Designing an antibody against an MmcQ/YjbR family protein

An aspartate sits at the end of a helix, just beyond a stretch rich in alanine and leucine, with acidic neighbours all around. It marks the site studied here on the target, an MmcQ/YjbR family DNA-binding protein. The binder is an antibody Fv. Every structure and every verdict on binding below comes from computation, and none from experiment.

The target sequence: MADWYDVARIAAALPETDEQTPRTWRVRKKRIAWERPLRKADLAALGADAPTGDILGVRVSDEGVKLALVADDPAVYFTTPHFDGYPIVLIRLAAIEPDELEELVTEAWLTQAPATLVEKFLADVQ

The starting antibody: VH: EVQLEESGGGLVTPGGSLRLSCAASGYEINLKSMSWVRQTPEKRLEWVAFIKRDGDDTSYPDTVKGRFTISRDDAKNTLYLQMSSLQSEDTAMYYCTRGFALSSKYWGRGTTLTVSS VL: QAVVTQESALTTSPGETVTLTCRSSTGAVTIGHFANWVQEKPDHLFTGLIGATSFRHAGVPVRFSGSLIGGKAALTITGAQTEDEAIYFCALFYDNIFVFGGGTKLTVL

This is the structural model for those sequences.
């Protein structure tokens, strides 16, 4: 299962991605992944079903991807009313496999990075 | 590395029964939803069974409902498809796949079922 | 039951951009159809490329992208390569089942 070391390792492999704020990763100032503990309003909305442990927020390409992730693996992926309409999914970090985490964080980077940076990344990988 | 390997296919007469197996390696099958998909001789893909990671939530199209049962044995890391009342239309190559609403990235090699007199 | 329709065949050349489409008989394809794209290469080698319309799995080349265009699901290959010659299937979710299209044979010459 994944931990914060896995998030940092995955993010460090992505071009121009930094962690200037602890446990918040950005590509050129755009947030792609961050520690997002549940707040008081989230706990009230989720009630007894509120997940415990470390929670990672990850940007996805659209709300449809969020809905598909939650439907596919509700033990791993969830959301709160705070994020309704936003292309952001919450992850129970201890429940996700590291290779699946890499898929999500890399896709977040591909959607948030400038097109020219993405082209350079693809050319270097080839 | 995730690998899926189907087995148990063969020749069956109409009305017969057969159980397919899918051995998984490189992950624990209770961590993901899984499916059986078949490709008919006409090269059409048909989704035929789905099981969620909790094991109690299953789904089937009407064409196989009541005749096919998807199950898994977490200790053996193996997915099963129990088929009964087989008909000639069930002749196909059967694949197991991992996933549901997201693309099934990993597919097995397939196992062939032939239903013929 | 819903019918999912794809082009039977398309031809492209290396380096060109090609778009495959996936149409639903019930109307416009939406994010709720969780459009999936699967590649079949010779000897029945199946690989899932795209799920939930646009989600690309790790290890899938980034030249593959998924979207909704004009009420259809679309798979776009930006800079097609000769190894992309394959049959591409889409699948759409309807309530509790996925329904596959007939597949598109992509030829890269």
């Amino acid at each position: 299962m994944a931990d914060w070391y896995d998030v940092a390792r995955i993010a460090a492999a992505l071009p121009e991605t930094d962690e200037q704020t602890p446990r918040t990763w950005r590509v050129r100032k755009k947030r792609i992944a961050w520690e997002r503990p549940l707040r008081k309003a989230d706990l009230a909305a989720l009630g007894a079903d509120a997940p415990t442990g470390d929670i990672l927020g990850v940007r996805v390409s659209d709300e449809g991807v969020k809905l598909a992730l939650v439907a596919d693996d509700p033990a791993v992926y969830f959301t709160t009313p705070h994020f309704d309409g936003y292309p952001i999914v919450l992850i129970r970090l201890a429940a996700i496999e590291p290779d699946e985490l890499e898929e999500l964080v890399t896709e977040a980077w591909l959607t948030q990075a400038p097109a020219t940076l993405v082209e350079k990344f693809l050319a270097d990988v080839q | 590395e995730v690998q899926l390997e189907e087995s148990g296919g063969g020749l069956v007469t109409p009305g017969g029964s057969l159980r397919l197996s899918c051995a998984a390696s490189g992950y624990e099958i209770n961590l993901k939803s899984m499916s059986w998909v078949r490709q008919t001789p006409e090269k059409r893909l048909e989704w035929v069974a789905f099981i969620k990671r909790d094991g109690d939530d299953t789904s089937y199209p009407d064409t196989v409902k009541g005749r096919f049962t998807i199950s898994r044995d977490d200790a053996k890391n193996t997915l099963y498809l129990q088929m009964s009342s087989l008909q000639s239309e069930d002749t196909a190559m059967y694949y197991c796949t991992r996933g549901f609403a997201l693309s099934s990235k990993y597919w097995g090699r397939g196992t062939t079922l032939t239903v013929s007199s | 039951q819903a019918v999912v329709t794809q082009e039977s065949a398309l031809t492209t050349s290396p380096g060109e951009t090609v778009t495959l489409t996936c149409r639903s008989s019930t109307g416009a394809v939406t994010i709720g159809h969780f459009a999936n794209w699967v590649q079949e290469k010779p000897d029945h080698l199946f690989t899932g490329l795209i799920g939930a319309t646009s989600f690309r799995h790790a290890g899938v080349p980034v030249r593959f992208s998924g979207s909704l265009i004009g009420g259809k699901a679309a798979l776009t290959i930006t800079g097609a390569q000769t190894e992309d010659e394959a049959i591409y299937f889409c699948a759409l979710f309807y309530d509790n089942i996925f329904v596959f299209g007939g597949g598109t044979k992509l030829t890269v010459l």

Numbering runs sequentially along each chain. H: and L: mark the antibody's heavy and light chains, and residues without a prefix, such as that aspartate, D72, belong to the target. Each round makes replacements in the incumbent, the best design so far, and is judged against it. The starting antibody has no reliably modelled position on the target.

1. What follows from H:F100Y in CDR-H3 together with L:F34I in CDR-L1? The pair is predicted to be deleterious. One replacement adds a hydroxyl to a ring, and the other trades a ring for a smaller, branched side chain. Neither design docks convincingly, so contacts cannot explain the difference.

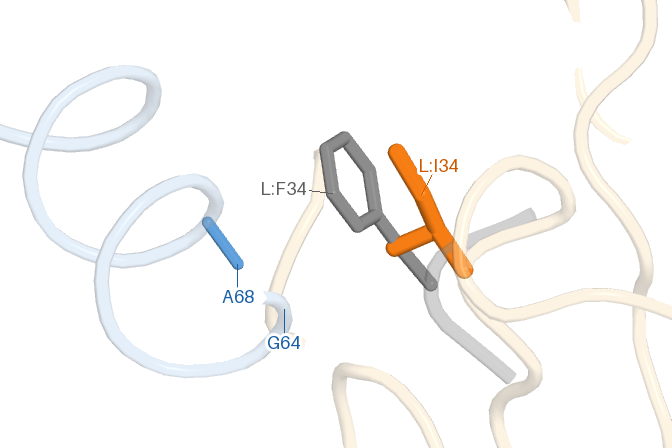
L:F34I is shown near G64 and A68, with the old side chain gray, the new one orange and target residues blue, as in every close-up. Only one of the repeated predictions is pictured each time, with dashes for its possible hydrogen bonds; the text counts only contacts that most of the models share.

2. How does the design fare with H:K32H in CDR-H1 and H:L102V in CDR-H3? The prediction is a deleterious change. Histidine gives up most of lysine's positive charge, which could matter near an acidic surface, and valine is shorter than leucine. With no dependable pose on either side, these remain guesses.

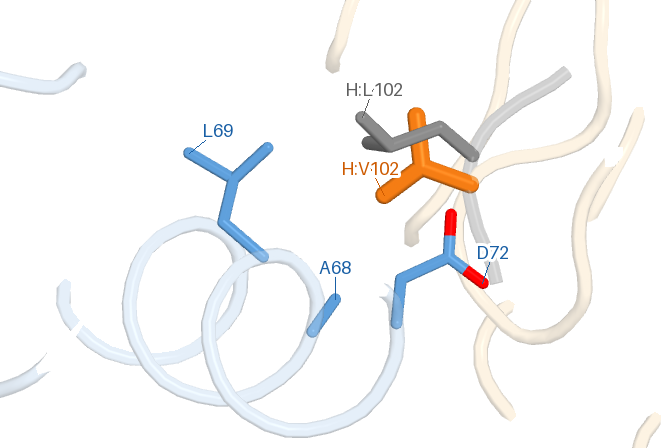
H:L102V is shown with A68, L69 and D72.

3. And if the same two loops receive H:S33K and H:A101S? These are predicted to be deleterious, and the starting design stays. Lysine adds length and charge, and serine adds a hydroxyl. The placement remains uncertain, but adding a positive charge is evidently not enough in this combination.

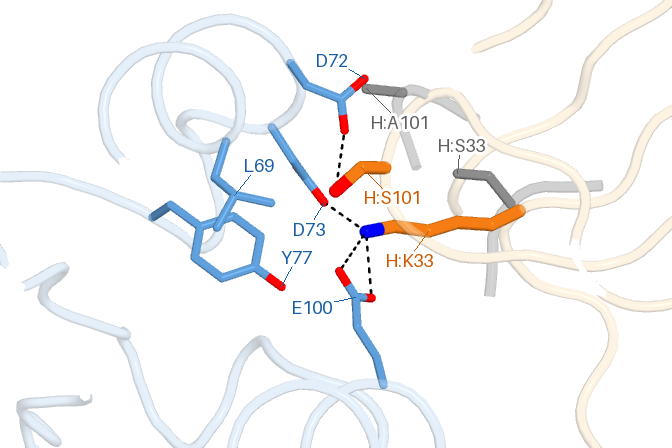
H:A101S and H:S33K appear with L69, D72, D73, Y77 and E100, the old binder laid onto the new pose.

4. What is the effect of L:G32Y in CDR-L1 with L:H57F in CDR-L2? This pair is predicted to be beneficial, and both replacements enter the incumbent. A credible pose now appears, in which L:Y32 grazes E63 and L67, while L:F57 makes no lasting contact. Tyrosine offers a ring for the leucine and a hydroxyl for the glutamate, where glycine had no side chain. That makes it the likelier contributor, although the two replacements are not tested apart.

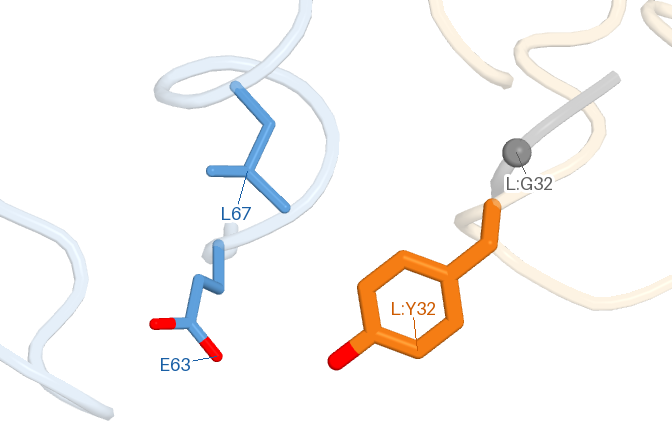
L:G32Y is shown beside E63 and L67.

5. Where do H:S33N and L:Y32S lead? They are predicted to be strongly deleterious. In the incumbent, H:S33 brushes D72 and L:Y32 lightly meets E63 and L67; the variant has no trustworthy pose. Serine at L:32 keeps a hydroxyl but lacks the reach of the ring, while asparagine at H:33 may crowd D72. Either could be responsible.

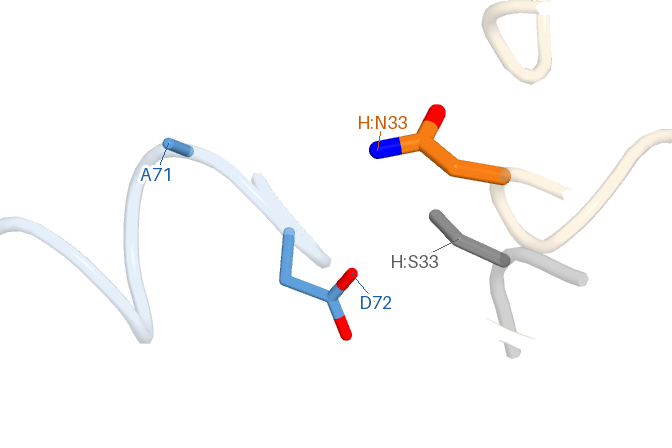
H:S33N is shown with A71 and D72.

6. What happens when CDR-H3 takes both H:F100L and H:L102E? A strongly deleterious effect is predicted. Beforehand, H:F100 just reaches D72, and H:L102 rests against A68 and L69 while its backbone hydrogen-bonds to D72. Afterwards the docking is unreliable. Glutamate would put a negative charge against nonpolar side chains and beside an aspartate, a plausible cause, though the lost ring may also count.

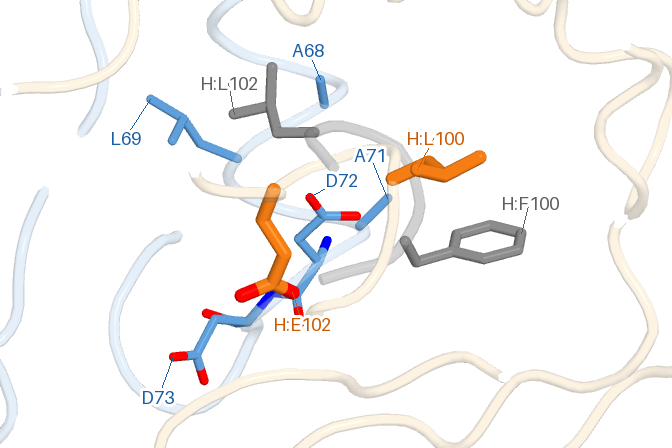
H:L102E and H:F100L appear with A68, L69, A71, D72 and D73, the variant laid onto the earlier design's pose.

7. How do L:I31L in CDR-L1 and L:S54Y in CDR-L2 compare with the incumbent? Together they are predicted to be highly deleterious. L:I31 lies against D62, E63 and G64, and L:S54 hydrogen-bonds to S61, but the variant finds no settled position. Tyrosine may be too long for a bond that serine makes at close range, and leucine, though just as hydrophobic as isoleucine, branches at a different carbon.

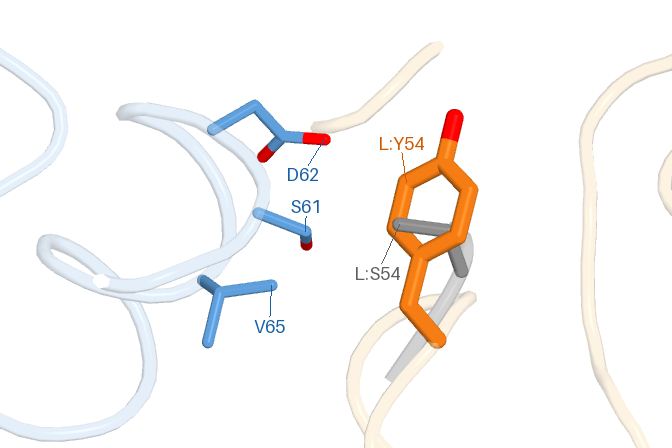
L:S54Y is shown with S61, D62 and V65.

8. What comes of H:K52Q and H:D56S, both in CDR-H2? The change is predicted to be beneficial, and both are carried forward. H:K52 had no consistent contact, whereas H:Q52 packs against P74. Elsewhere, L:Y32 gains a hydrogen bond to E63. Neutral glutamine may sit more comfortably than lysine against a proline ring. H:56 stays clear of the target in both designs, although removing its negative charge could ease the approach to an acidic surface.

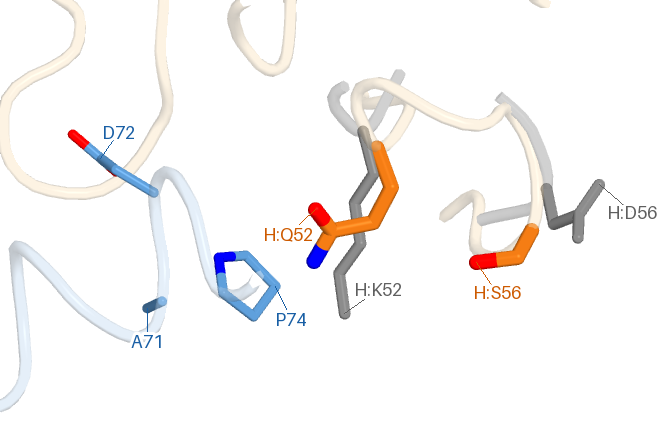
H:K52Q and H:D56S are shown with A71, D72 and P74.

9. What if H:Q52K restores the lysine while H:L102E is also made? The predicted result is strongly deleterious. The incumbent has H:Q52 on P74 and H:L102 on A68, with its backbone bonded to D72; the variant cannot be placed with confidence. The outcome fits the unfavourable charge suggested in round 6, but it also undoes part of round 8, so the blame cannot be divided.

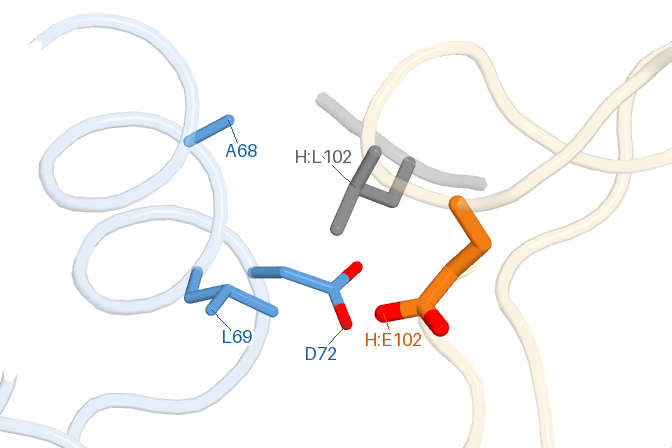
H:L102E is shown with A68, L69 and D72.

10. How does the light chain respond to L:I31S and L:R56E? These replacements are predicted to be highly deleterious. L:I31 had covered D62 and G64, and L:R56 had made glancing contact with E107. No dependable pose survives. Serine offers little surface for packing, and the charge reversal at L:56 would be expected to repel E107.

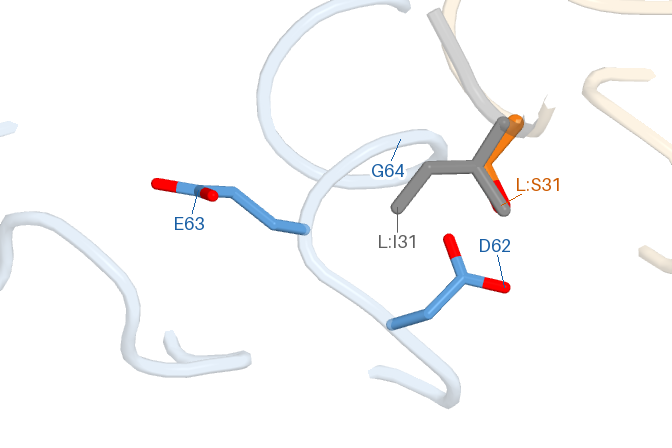
L:I31S is shown with D62, E63 and G64.

11. What do two threonines, H:F100T and L:I31T, do? They are predicted to be deleterious by a wide margin. In the incumbent, H:F100 packs against D72 and bonds to it through the backbone, while L:I31 sits on D62 and G64. The variant's placement is uncertain. Threonine retains isoleucine's branching, but at both positions it is smaller and more polar, so lost packing is a reasonable inference.

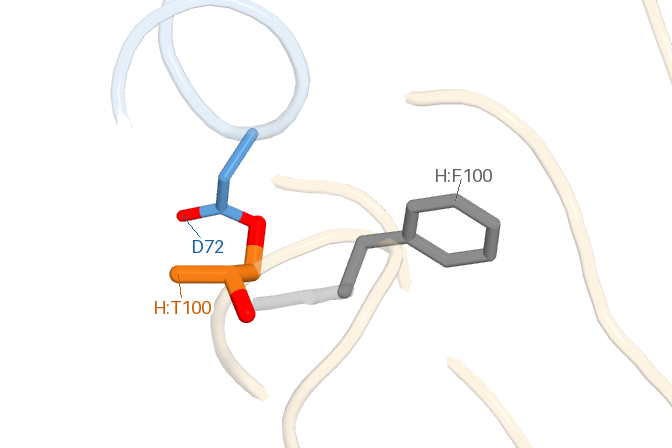
H:F100T is shown next to D72.

12. What results from H:A101G and H:S104P in CDR-H3? The pair is predicted to be strongly beneficial, and both join the incumbent. H:A101 had packed against A68; H:G101 instead makes a backbone hydrogen bond to D72. H:F100 gives up its own bond to D72 and now lies against L69, E100 and L104, while L:F55 loses contact with V65. H:104 has no lasting contact as serine or as proline. Glycine permits backbone angles that alanine disfavours and proline restricts them, so together they may reshape the loop and seat the phenylalanine between two target helices.

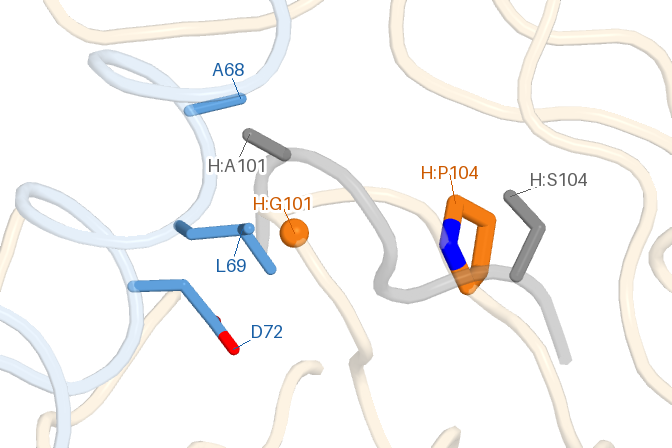
H:A101G and H:S104P appear with A68, L69 and D72, the old binder laid onto the new pose.

13. How do H:R53L in CDR-H2 and H:L102G in CDR-H3 fare? A strongly deleterious outcome is predicted. H:R53 had formed a salt bridge with D73 and packed against D73 and A75, whereas leucine meets only P74. H:G102 keeps the backbone bond to D72 but loses leucine's packing on A71 and D72. H:K32 gains contact with D73, yet H:F100 leaves E100 and L104, and H:K105 loses its salt bridge with E103. Keeping the backbone bond apparently cannot make up for the missing side chains.

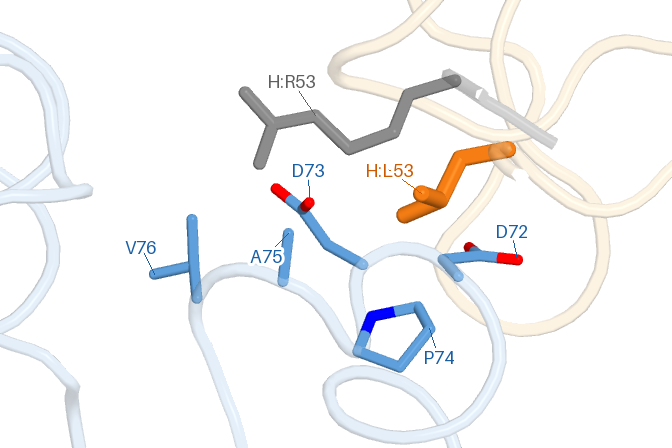
H:R53L is shown with D72, D73, P74, A75 and V76.

14. What about H:L102P combined with L:R56D? This too is predicted to be strongly deleterious. H:P102 loses both the packing on A71 and D72 and the bond to D72, as expected for a residue with no backbone NH to donate. L:R56 had skimmed E103 and L122; aspartate instead brings a like charge close to E107. L:F55 regains V65, but H:Q52 loses P74 and its hydrogen bond to the A71 backbone, and H:R53 leaves A75. Both replacements offer plausible causes.

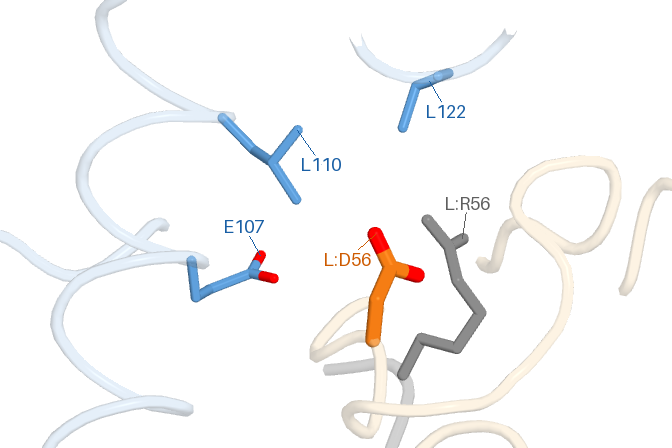
L:R56D is shown with E107, L110 and L122.

15. What is the effect of two asparagines, H:L102N and L:I31N? They are predicted to be highly deleterious. H:L102 had been packed on A71 and D72 and bonded to D72, with L:I31 against D62, E63 and G64. The variant has no credible pose. Asparagine is roughly similar in size to both residues but polar, which suggests that nonpolar surface matters at one or both positions.

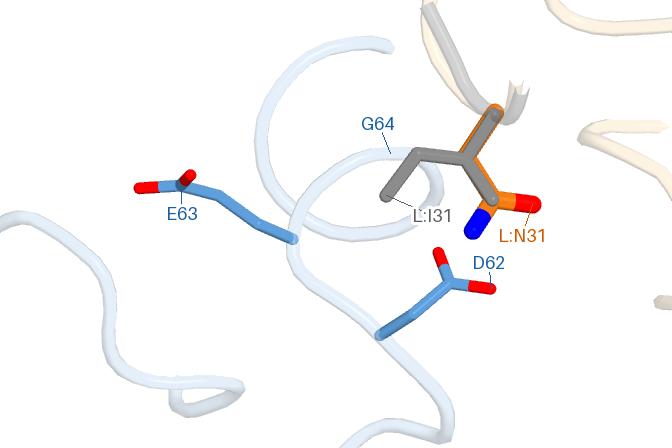
L:I31N appears with D62, E63 and G64, the variant laid onto the earlier design's pose.

The best design is the one from round 12. It carries L:G32Y, L:H57F, H:K52Q, H:D56S, H:A101G and H:S104P, is predicted to be far better than the start, and has a confidently modelled interface.

Its sequence: VH: EVQLEESGGGLVTPGGSLRLSCAASGYEINLKSMSWVRQTPEKRLEWVAFIQRDGSDTSYPDTVKGRFTISRDDAKNTLYLQMSSLQSEDTAMYYCTRGFGLSPKYWGRGTTLTVSS VL: QAVVTQESALTTSPGETVTLTCRSSTGAVTIYHFANWVQEKPDHLFTGLIGATSFRFAGVPVRFSGSLIGGKAALTITGAQTEDEAIYFCALFYDNIFVFGGGTKLTVL

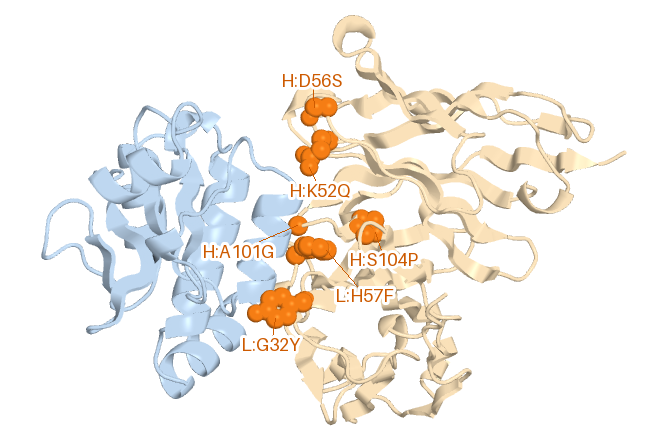
The whole final complex has the target in pale blue and the binder in pale orange, with side chains that differ from the start as orange spheres.

What does this target want from a binder? The predictions favour surrounding D72 with hydrogen bonds, here from H:S33 and the backbones of H:G101 and H:L102, in a loop with glycine at H:101 and proline at H:104. Hydrophobic side chains flank these bonds: phenylalanine at H:100 against L69 and L104, and leucine at H:102 against A71. Neutral H:Q52 serves P74 and the A71 backbone. Positive charges are favoured where they meet an acid, as H:R53 does with D73, H:K32 with E100 and H:K105 with E103.

On the light chain, the models favour isoleucine at L:31 over D62 to G64, tyrosine at L:32 reaching E63 and L67, and a small hydrogen-bonding residue at L:54 for S61. The rings of L:F34 and L:F55 cover the helices around L67 and L104.

The predictions argue against acids at H:102 or L:56, proline at H:102, loss of the H:53 arginine, and smaller or polar substitutes at H:100, H:102 and L:31. Even the conservative replacements at those three positions appear only in losing pairs. Because every round changes two residues, each single-position preference remains an inference.